The binder, a nanobody (VHH) of 114 residues, covers a mostly basic patch of its target. Helices there present arginines, lysines and a histidine, while neighbouring strands and loops add a lysine, a tyrosine, a proline, an aspartate and some greasy side chains. The target is phosphoribosylanthranilate isomerase from Bacilli, an enzyme of tryptophan biosynthesis, and the sequence shown may be one domain of it. Structures and outcomes alike were computed, not measured, so every verdict below is a model's ranking and not an observed affinity.

Target sequence: MLVKICGLMEPEDVRAAVAAKADYLGFVFAPSKRQVTLQHARQLAKLIPSEIKKVGVFVDAPLTEVLQLIKSVPLDLVQCHGNETNAYLNQIPIPVIKAFSMTNEFDSNSLTNCSATYLLIDKGSGGTGETFHWDDVTIPRHEQKRLFLAGGLTTEILQSANQYFHPFAVDVSSGVETNGKKDPQKIKAFIKKAKEVAINELSSSE

Starting nanobody sequence: QVQLQESGGGLVQAGGSLRLSCAASGSTSNIKNMGWYRQAPGKQREFVAISFSRATDYAGSVKGRFTISRDNAKNTVYLQMNSLEPEDTAVYYCNVVVGETDYWGQGTQVTVSA

Computed backbone of the complex, before any changes:
């Protein structure tokens, strides 16, 4: 599986993800404990080789802000994690990941109607107490081929997650943290495991 | 049932170009996404390019050098590969999804000499 490490803030953690050959590195520009500024993201981006893609994460941001950050960091992808419409997404000139929260009210037609290049499915808000049950969701195979699976992923559940969703990529943030900070050893272990699970997926598709 | 046939592989010197073709036949209605993957000797099959609806994307290692395109009248997808490097040496596979089933081509060998 391809691997995204999200919410990076420190050079040490970026270096760990690069050395372990992550495919995507995520920087959060929306308000959160993981938020980075343009200048901070530019400094971190200097550590990232061109074959690893830089993802900017936004929540309902003004389009002009997104366009500036695409050029200035620079970004390779934009992740829209709010209520952004197809009309908004279509104005972004690089590939887009559109995030959806998994709740009991989740409608797979929302995935099919989305014009983004990639879809991301998140566990949903922990603040509501809702739990994402994999059994309650069916994702069509053609959507799985463009799916970033997120939401509480850890190294221990990657095998099951892949068998259930067959995602294009897995996305992790808190699952590679210790005491709220990214942990370079967990980053390395997660990436290694995700790459090993990809071997099993190739065997099963033959 | 869908059958995929890749062609256009071969031997090329570094800096050269190749164009791969993948012709789809059989029950080809409702193909929504097509992709190119590759497998080097002793390595796992890796993503190269995806075409979904009107959107395309590429692996970071091939971005700016490879272009995926489509001819709907011929049910054919192409991969234009420019500025080829020895690291691009692999068997290249076309992939489509119809219903719940992945369909793969037989693969076409691309060999880039130094």
């Amino acid at each position: 599986m391809l691997v995204k490490i999200c919410g990076l803030m420190e050079p040490e953690d970026v270096r760990a993800a690069v050395a372990a050959k992550a495919d995507y590195l995520g920087f959060v520009f929306a308000p959160s404990k993981r938020q980075v500024t343009l200048q901070h993201a530019r400094q971190l981006a200097k550590l990232i080789p061109s074959e690893i893609k830089k993802v900017g994460v936004f929540v309902d941001a003004p389009l002009t802000e997104v366009l500036q950050l695409i050029k200035s960091v620079p970004l390779d992808l934009v992740q829209c994690h709010g209520n952004e419409t197809n009309a908004y997404l279509n104005q972004i000139p690089i590939p887009v990941i559109k995030a959806f929260s998994m709740t009991n009210e989740f409608d797979s037609n929302s995935l099919t109607n989305c014009s983004a290049t990639y879809l991301l499915i998140d566990k949903g808000s922990g603040g509501t107490g809702e739990t994402f049950h994999w059994d309650d969701v069916t994702i069509p195979r053609h959507e799985q081929k463009r799916l970033f699976l997120a939401g509480g992923l850890t190294t221990e559940i990657l095998q099951s997650a892949n068998q259930y969703f067959h995602p294009f990529a897995v996305d992790v943030s808190s699952g590679v943290e210790t005491n709220g900070k990214k942990d370079p050893q967990k980053i390395k272990a997660f990436i290694k495991k995700a790459k090993e699970v990809a071997i099993n997926e190739l065997s099963s598709s033959e | 049932q869908v059958q995929l046939q890749e062609s256009g592989g071969g031997l090329v010197q570094a800096g050269g170009s190749l164009r791969l073709s993948c012709a789809a036949s059989g029950s080809t209605s409702n193909i929504k996404n097509m992709g190119w993957y590759r497998q080097a000797p002793g390595k796992q099959r890796e993503f190269v390019a995806i075409s979904f609806s009107r959107a395309t994307d590429y692996a970071g290692s091939v971005k700016g050098r490879f272009t995926i395109s489509r001819d709907n009248a011929k049910n054919t997808v192409y991969l234009q590969m420019n500025s080829l490097e020895p690291e691009d040496t692999a068997v290249y596979y076309c992939n489509v999804v119809v219903g719940e089933t992945d369909y793969w081509g037989q693969g076409t060998q691309v060999t880039v000499s130094a």

In the starting model, CDR2 and CDR3 of the binder supplied most of the charged contacts. Binder Asp57 formed a salt bridge with target Lys53, hydrogen-bonded to target Tyr118, and lay against target Pro95 and Tyr118. Binder Asp102 formed salt bridges with target Arg141 and Lys145, and binder Asn95 hydrogen-bonded to that same lysine. Binder Val97 and Phe52 rested on the target's basic helix, Phe52 against Arg146. In the framework, binder Lys63 paired with target Asp76, Phe47 sat against target Leu2 and Phe168, and Gln44 touched target Ile199. Each step below was made on the running best, which at first was this starting design.

## Step 1: Glu100 to Pro

The mutation was Glu100 to Pro in the binder's CDR3. The glutamate had only grazed target Pro140 and Arg141. The modelled interaction got much weaker, and the starting design remained the running best. The model could not settle on a placement for the variant, so its new contacts cannot be read. A likely factor is the loss of a negative charge close to the target's arginine.

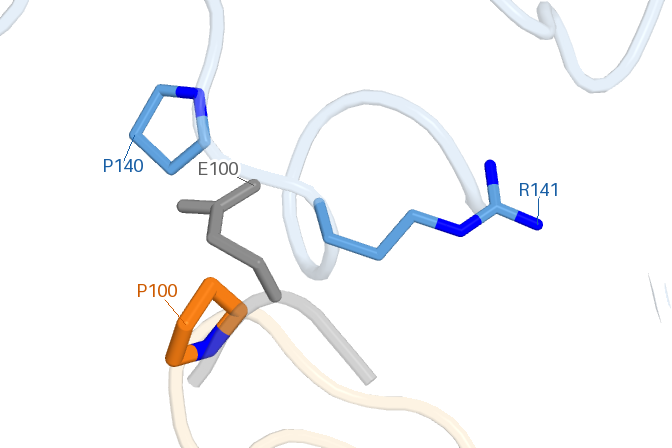
Glu100 to Pro, with the old side chain in gray, the new one in orange and target residues Pro140 and Arg141 in blue; the variant is laid onto the earlier design's pose. Throughout, dashed lines are the polar contacts of just the one model drawn; the discussion ignores those that don't recur across predictions.

## Step 2: Asp57 to Glu

In CDR2, the mutation was Asp57 to Glu, which keeps the acid but lengthens the side chain. The aspartate had held target Lys53 in a salt bridge, hydrogen-bonded to target Tyr118, and packed against that tyrosine and Pro95. The variant underperformed the running best in silico by a large margin and was not carried forward. No reliable pose emerged, so the fate of those contacts is unknown. Since the charge was unchanged, the extra length probably fitted poorly in this spot.

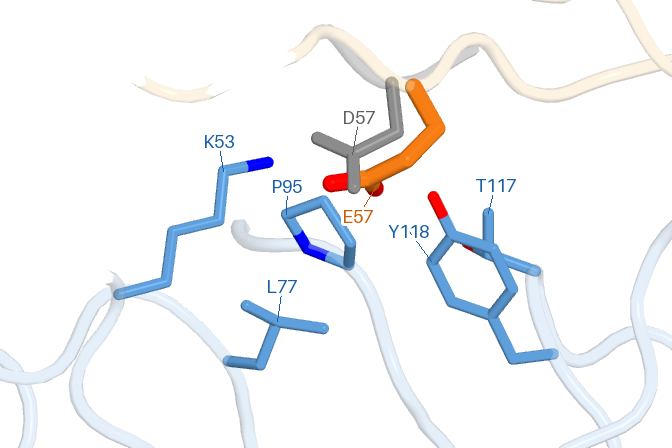
Asp57 to Glu, laid onto the earlier design's pose, near target Lys53, Leu77, Pro95, Thr117 and Tyr118.

## Step 3: Asn33 to Ile, Asn95 to Asp and Asp102 to Glu

This step combined three mutations: Asn33 to Ile in CDR1, and Asn95 to Asp and Asp102 to Glu in CDR3. Asn33 had packed against target His142 and hydrogen-bonded to its backbone. Asn95 had hydrogen-bonded to target Lys145, and Asp102 had formed salt bridges with target Arg141 and Lys145.

Predicted affinity was higher, and the triple variant became the running best. Ile33 now lay against both His142 and Lys145, Asp95 formed a salt bridge with Lys145, and Glu102 kept both salt bridges while also packing against the two basic residues. Added negative charge facing a basic surface is a plausible reason, but the mutations came together and none can be credited alone.

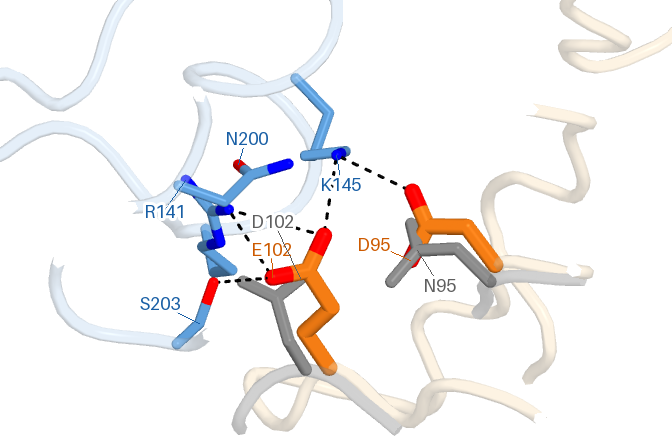
Asp102 to Glu and Asn95 to Asp, near target Arg141, Lys145, Asn200 and Ser203.

## Step 4: Glu102 to His

The mutation was Glu102 to His in CDR3. In the running best, this glutamate paired with target Arg141 and Lys145 and packed against both. The change was predicted to destabilize the complex severely, and the glutamate stayed. His102 merely packed against Lys145, with no salt bridge left. Glu100 picked up a contact with target His142, while binder Lys32 and Ile33 lost theirs to that residue. The likely cause is the loss of an acid that had faced two basic side chains.

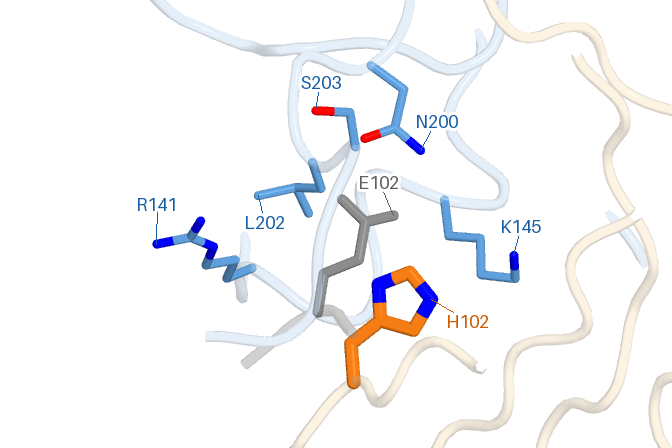
Glu102 to His, near target Arg141, Lys145, Asn200, Leu202 and Ser203.

## Step 5: Ile33 to Thr

Here the mutation was Ile33 to Thr in CDR1. The isoleucine had packed against target His142 and Lys145. Predicted binding was weaker, plainly though not drastically, and Ile33 was retained. Thr33 made only slight contact with Lys145, and the packing of binder Glu102 against target Arg141 disappeared as well. Threonine is smaller and more polar, so it probably buried less nonpolar surface here.

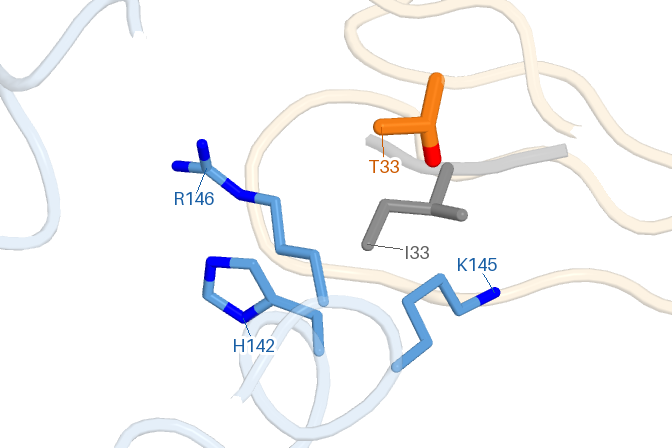
Ile33 to Thr, near target His142, Lys145 and Arg146.

## Step 6: Gly99 to Ala

The mutation was Gly99 to Ala in CDR3, where the glycine had just brushed target His142. The variant outperformed the running best in silico and took its place. Ala99 itself had no steady contact with the target. The differences appeared beside it: binder Val97 now packed against target Arg141, and binder Glu100 packed against His142 and hydrogen-bonded to its backbone. The benefit therefore looks indirect, though the contacts do not show how one added methyl group would produce it.

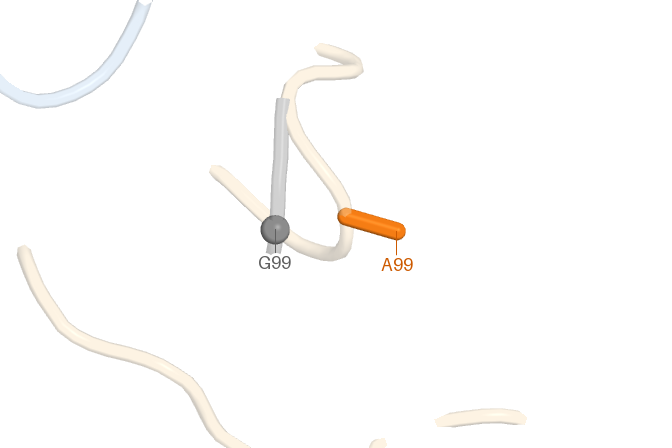
Gly99 to Ala, with no target residue close enough to be drawn.

## Step 7: Asp95 to Gly

In CDR3, the mutation was Asp95 to Gly. The aspartate had formed a salt bridge with target Lys145. The modelled interaction became far weaker, and the aspartate was kept. The model offered no dependable placement for the variant. Glycine has no side chain with which to answer the lysine's charge, which probably explains much of the loss.

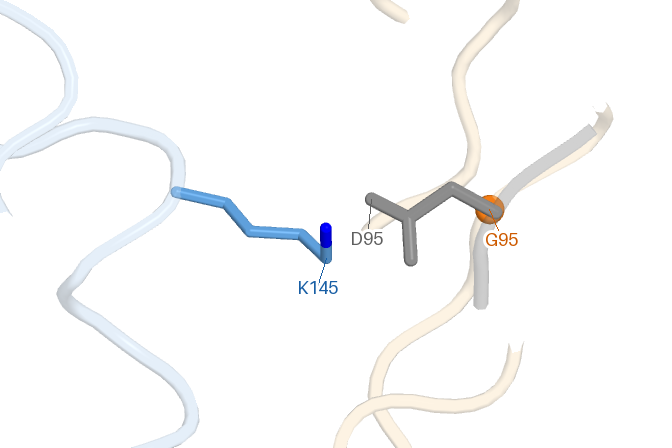
Asp95 to Gly, near target Lys145.

## Step 8: Asp95 to Asn, Ala99 to Gly and Glu100 to Pro

Three CDR3 mutations were made together: Asp95 to Asn, Ala99 to Gly and Glu100 to Pro. Asp95 had its salt bridge with target Lys145, and Ala99 had no steady contact. Glu100 had packed against target Pro140 and His142 and hydrogen-bonded to His142 and to the backbones of Arg141 and His142.

Predicted affinity was much lower, so the running best stood. Asn95 replaced the salt bridge with a hydrogen bond to Lys145, and the backbone of Gly99 hydrogen-bonded to His142, but Pro100 scarcely met Arg141 or His142. Binder Lys32, Ile33 and Val97 also lost contacts on the basic helix. Less negative charge against this surface may have contributed, but the combination does not show which mutation did the damage.

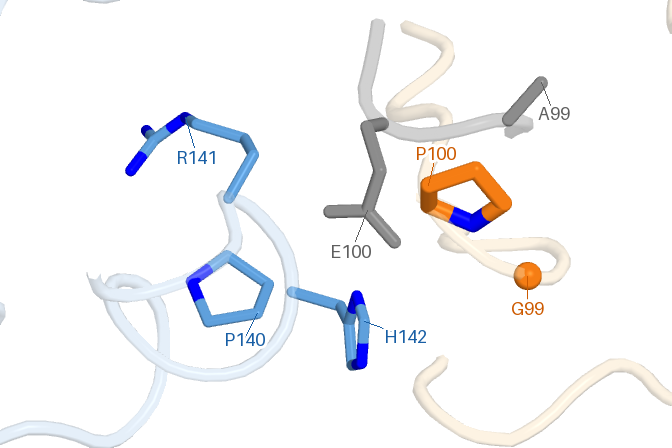
Glu100 to Pro and Ala99 to Gly, near target Pro140, Arg141 and His142.

## Step 9: Glu102 to Asp

The mutation was Glu102 to Asp, a shorter acid at the CDR3 position that formed salt bridges with target Arg141 and Lys145 and packed against them. Predicted binding was essentially unchanged, and the glutamate version stayed as the running best. Asp102 kept both salt bridges but not the packing. Elsewhere, binder Lys32 lost its contact with target His142, Tyr37 its hydrogen bond to Lys145, and Trp104 its contact with Leu202. Preserving the negative charge probably accounts for the near tie.

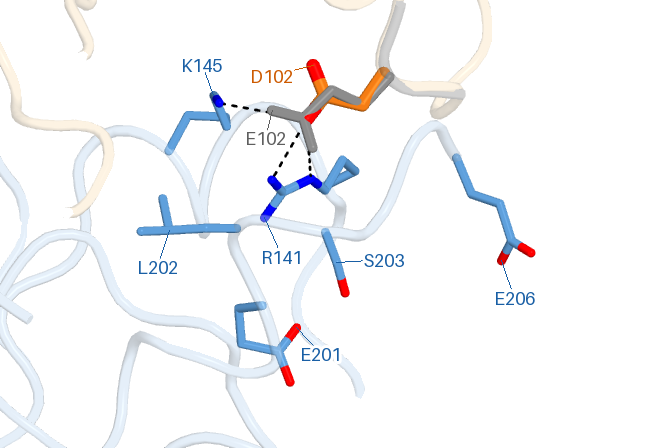
Glu102 to Asp, near target Arg141, Lys145, Glu201, Leu202, Ser203 and Glu206.

## Step 10: Glu100 to Asp

Also in CDR3, the mutation was Glu100 to Asp. The glutamate had packed against target Pro140 and His142, with hydrogen bonds to His142 and to the backbones of Arg141 and His142. The modelled interaction was about as strong as before, and the running best did not change. Asp100 kept the hydrogen bonds to both backbones and packed against Pro140 and Arg141, though binder Trp104 no longer touched target Leu202. Either acid seems able to serve here, probably because both carry the same charge.

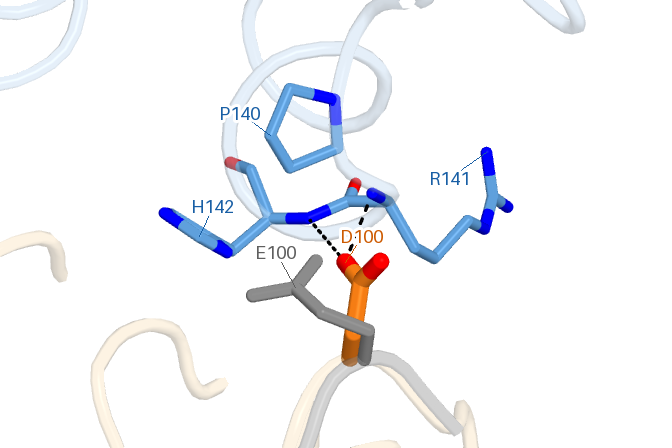
Glu100 to Asp, near target Pro140, Arg141 and His142.

## Step 11: Ile50 to Met, Phe52 to Leu and Asp57 to Gly

Three CDR2 mutations came together: Ile50 to Met, Phe52 to Leu and Asp57 to Gly. Ile50 had packed against target Tyr118 and Phe52 against target Arg146. Asp57 still held Lys53 in a salt bridge and contacted Pro95 and Tyr118. The variant was predicted to destabilize the complex strongly and was dropped. With no trustworthy pose, the new contacts are unknown. Losing the acid opposite Lys53 is a reasonable suspect, but the other two mutations cannot be cleared.

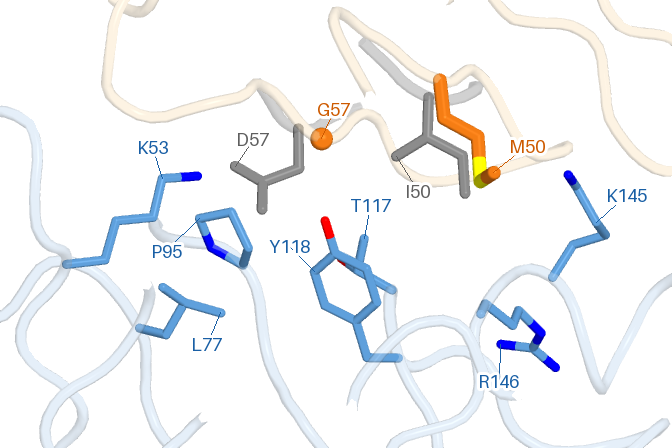
Asp57 to Gly and Ile50 to Met, laid onto the earlier design's pose, near target Lys53, Leu77, Pro95, Thr117, Tyr118, Lys145 and Arg146.

## Step 12: Glu100 to Pro

The mutation was Glu100 to Pro, this time alone on the improved background. The glutamate's hydrogen bonds to target His142 and to the backbones of Arg141 and His142 were at stake, along with its packing against Pro140 and His142. The variant fell far short of the running best in silico, and Glu100 remained. Pro100 only skimmed His142. Binder Lys32 and Ile33 lost packing on the same helix, while Gln44 gained contact with target Ala198 and Phe52 with Ala116. Proline's side chain has neither the charge nor the polar group needed to replace the glutamate's bonds, a likely reason for the loss.

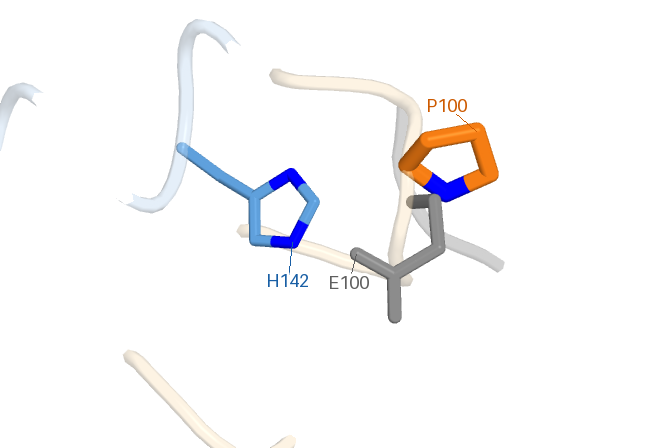
Glu100 to Pro, with the old binder laid onto the new pose, near target His142.

## Step 13: Phe52 to Gly

The mutation was Phe52 to Gly in CDR2, where the phenylalanine had packed against target Arg146. Predicted binding was much weaker, and the phenylalanine was kept. Gly52 had no lasting contact with the target, and a new contact between binder Arg54 and target Ser115 did not compensate. The loss of a large aromatic surface beside the arginine is the probable cause.

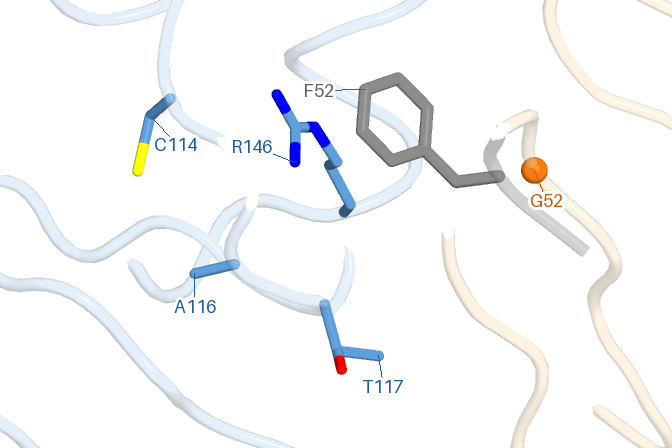
Phe52 to Gly, near target Cys114, Ala116, Thr117 and Arg146.

## Step 14: Tyr58 to Ser

At the end of CDR2, the mutation was Tyr58 to Ser. The tyrosine's recorded link to the target was a hydrogen bond from its backbone to Lys53. The mutation was predicted to stabilize the complex, and the serine variant became the running best. Ser58 kept the backbone bond. Binder Ile50 gained packing against target Arg146, and Lys63 packed against Ser50 and hydrogen-bonded to its backbone. Binder Lys32, Glu100 and Trp104 each lost a contact. The smaller side chain may have given its neighbours more room, but the mixed changes leave that uncertain.

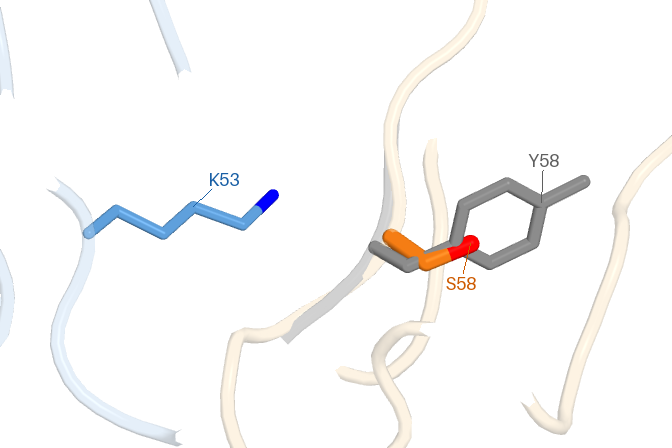
Tyr58 to Ser, near target Lys53.

## Step 15: Lys32 to Ser, Phe52 to Gln and Asp57 to Ile

This step joined Lys32 to Ser in CDR1 with Phe52 to Gln and Asp57 to Ile in CDR2. Lys32 had lightly touched target Thr112 and His142, Phe52 had packed against Arg146, and Asp57 had kept its contacts with Lys53, Pro95 and Tyr118. Predicted affinity dropped sharply, and the running best was left as it was. The model gave no credible arrangement to inspect. Isoleucine cannot pair with Lys53, which may have hurt, but the shares of the three mutations cannot be separated.

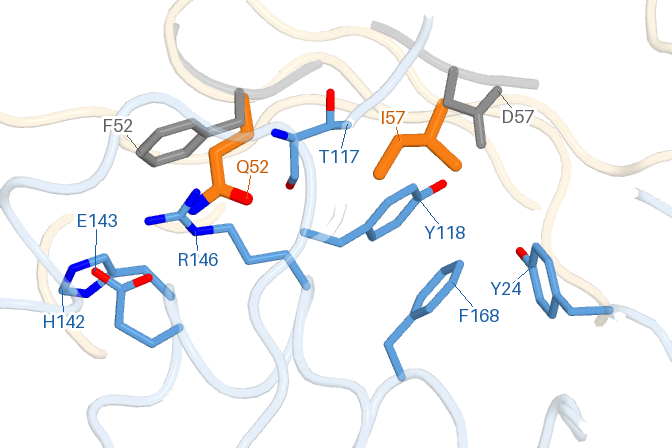
Asp57 to Ile and Phe52 to Gln, laid onto the earlier design's pose, near target Tyr24, Thr117, Tyr118, His142, Glu143, Arg146 and Phe168.

## The design that emerged

The overall best was the variant from step 14, which carried Ile33, Ser58, Asp95, Ala99 and Glu102. Its predicted binding was far stronger than that of the starting design.

Final nanobody sequence: QVQLQESGGGLVQAGGSLRLSCAASGSTSNIKIMGWYRQAPGKQREFVAISFSRATDSAGSVKGRFTISRDNAKNTVYLQMNSLEPEDTAVYYCDVVVAETEYWGQGTQVTVSA

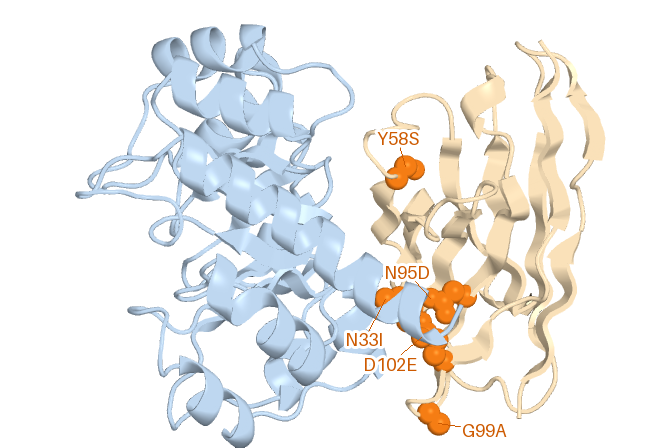
The whole final complex, with the target in pale blue, the binder in pale orange, and the side chains that differ from the start as orange spheres.

## What this target wants from a binder

The predictions favored acids in CDR3 facing the target's basic helix. Position 102 needed a negative charge: glutamate and aspartate were nearly equal, and histidine was much worse. Position 100 followed the same pattern, tolerating either acid but not proline. At position 95, aspartate suited Lys145 and glycine did not; asparagine was tried there only in combinations, so its own merit is less certain.

In CDR2, Asp57 looked the least replaceable. Even glutamate failed there, so both charge and length seem to matter. Phe52 offered a broad aromatic face to Arg146, and glycine was a poor substitute; leucine and glutamine appeared only in failed combinations. In CDR1, a greasy isoleucine at position 33 was favored over threonine. Small residues served well at positions 58 and 99, for reasons the contacts only partly explain.

For this surface, the predictions advise against giving up acids that face Lys53, Arg141 or Lys145, placing proline at position 100, or stripping away the side chain at position 52.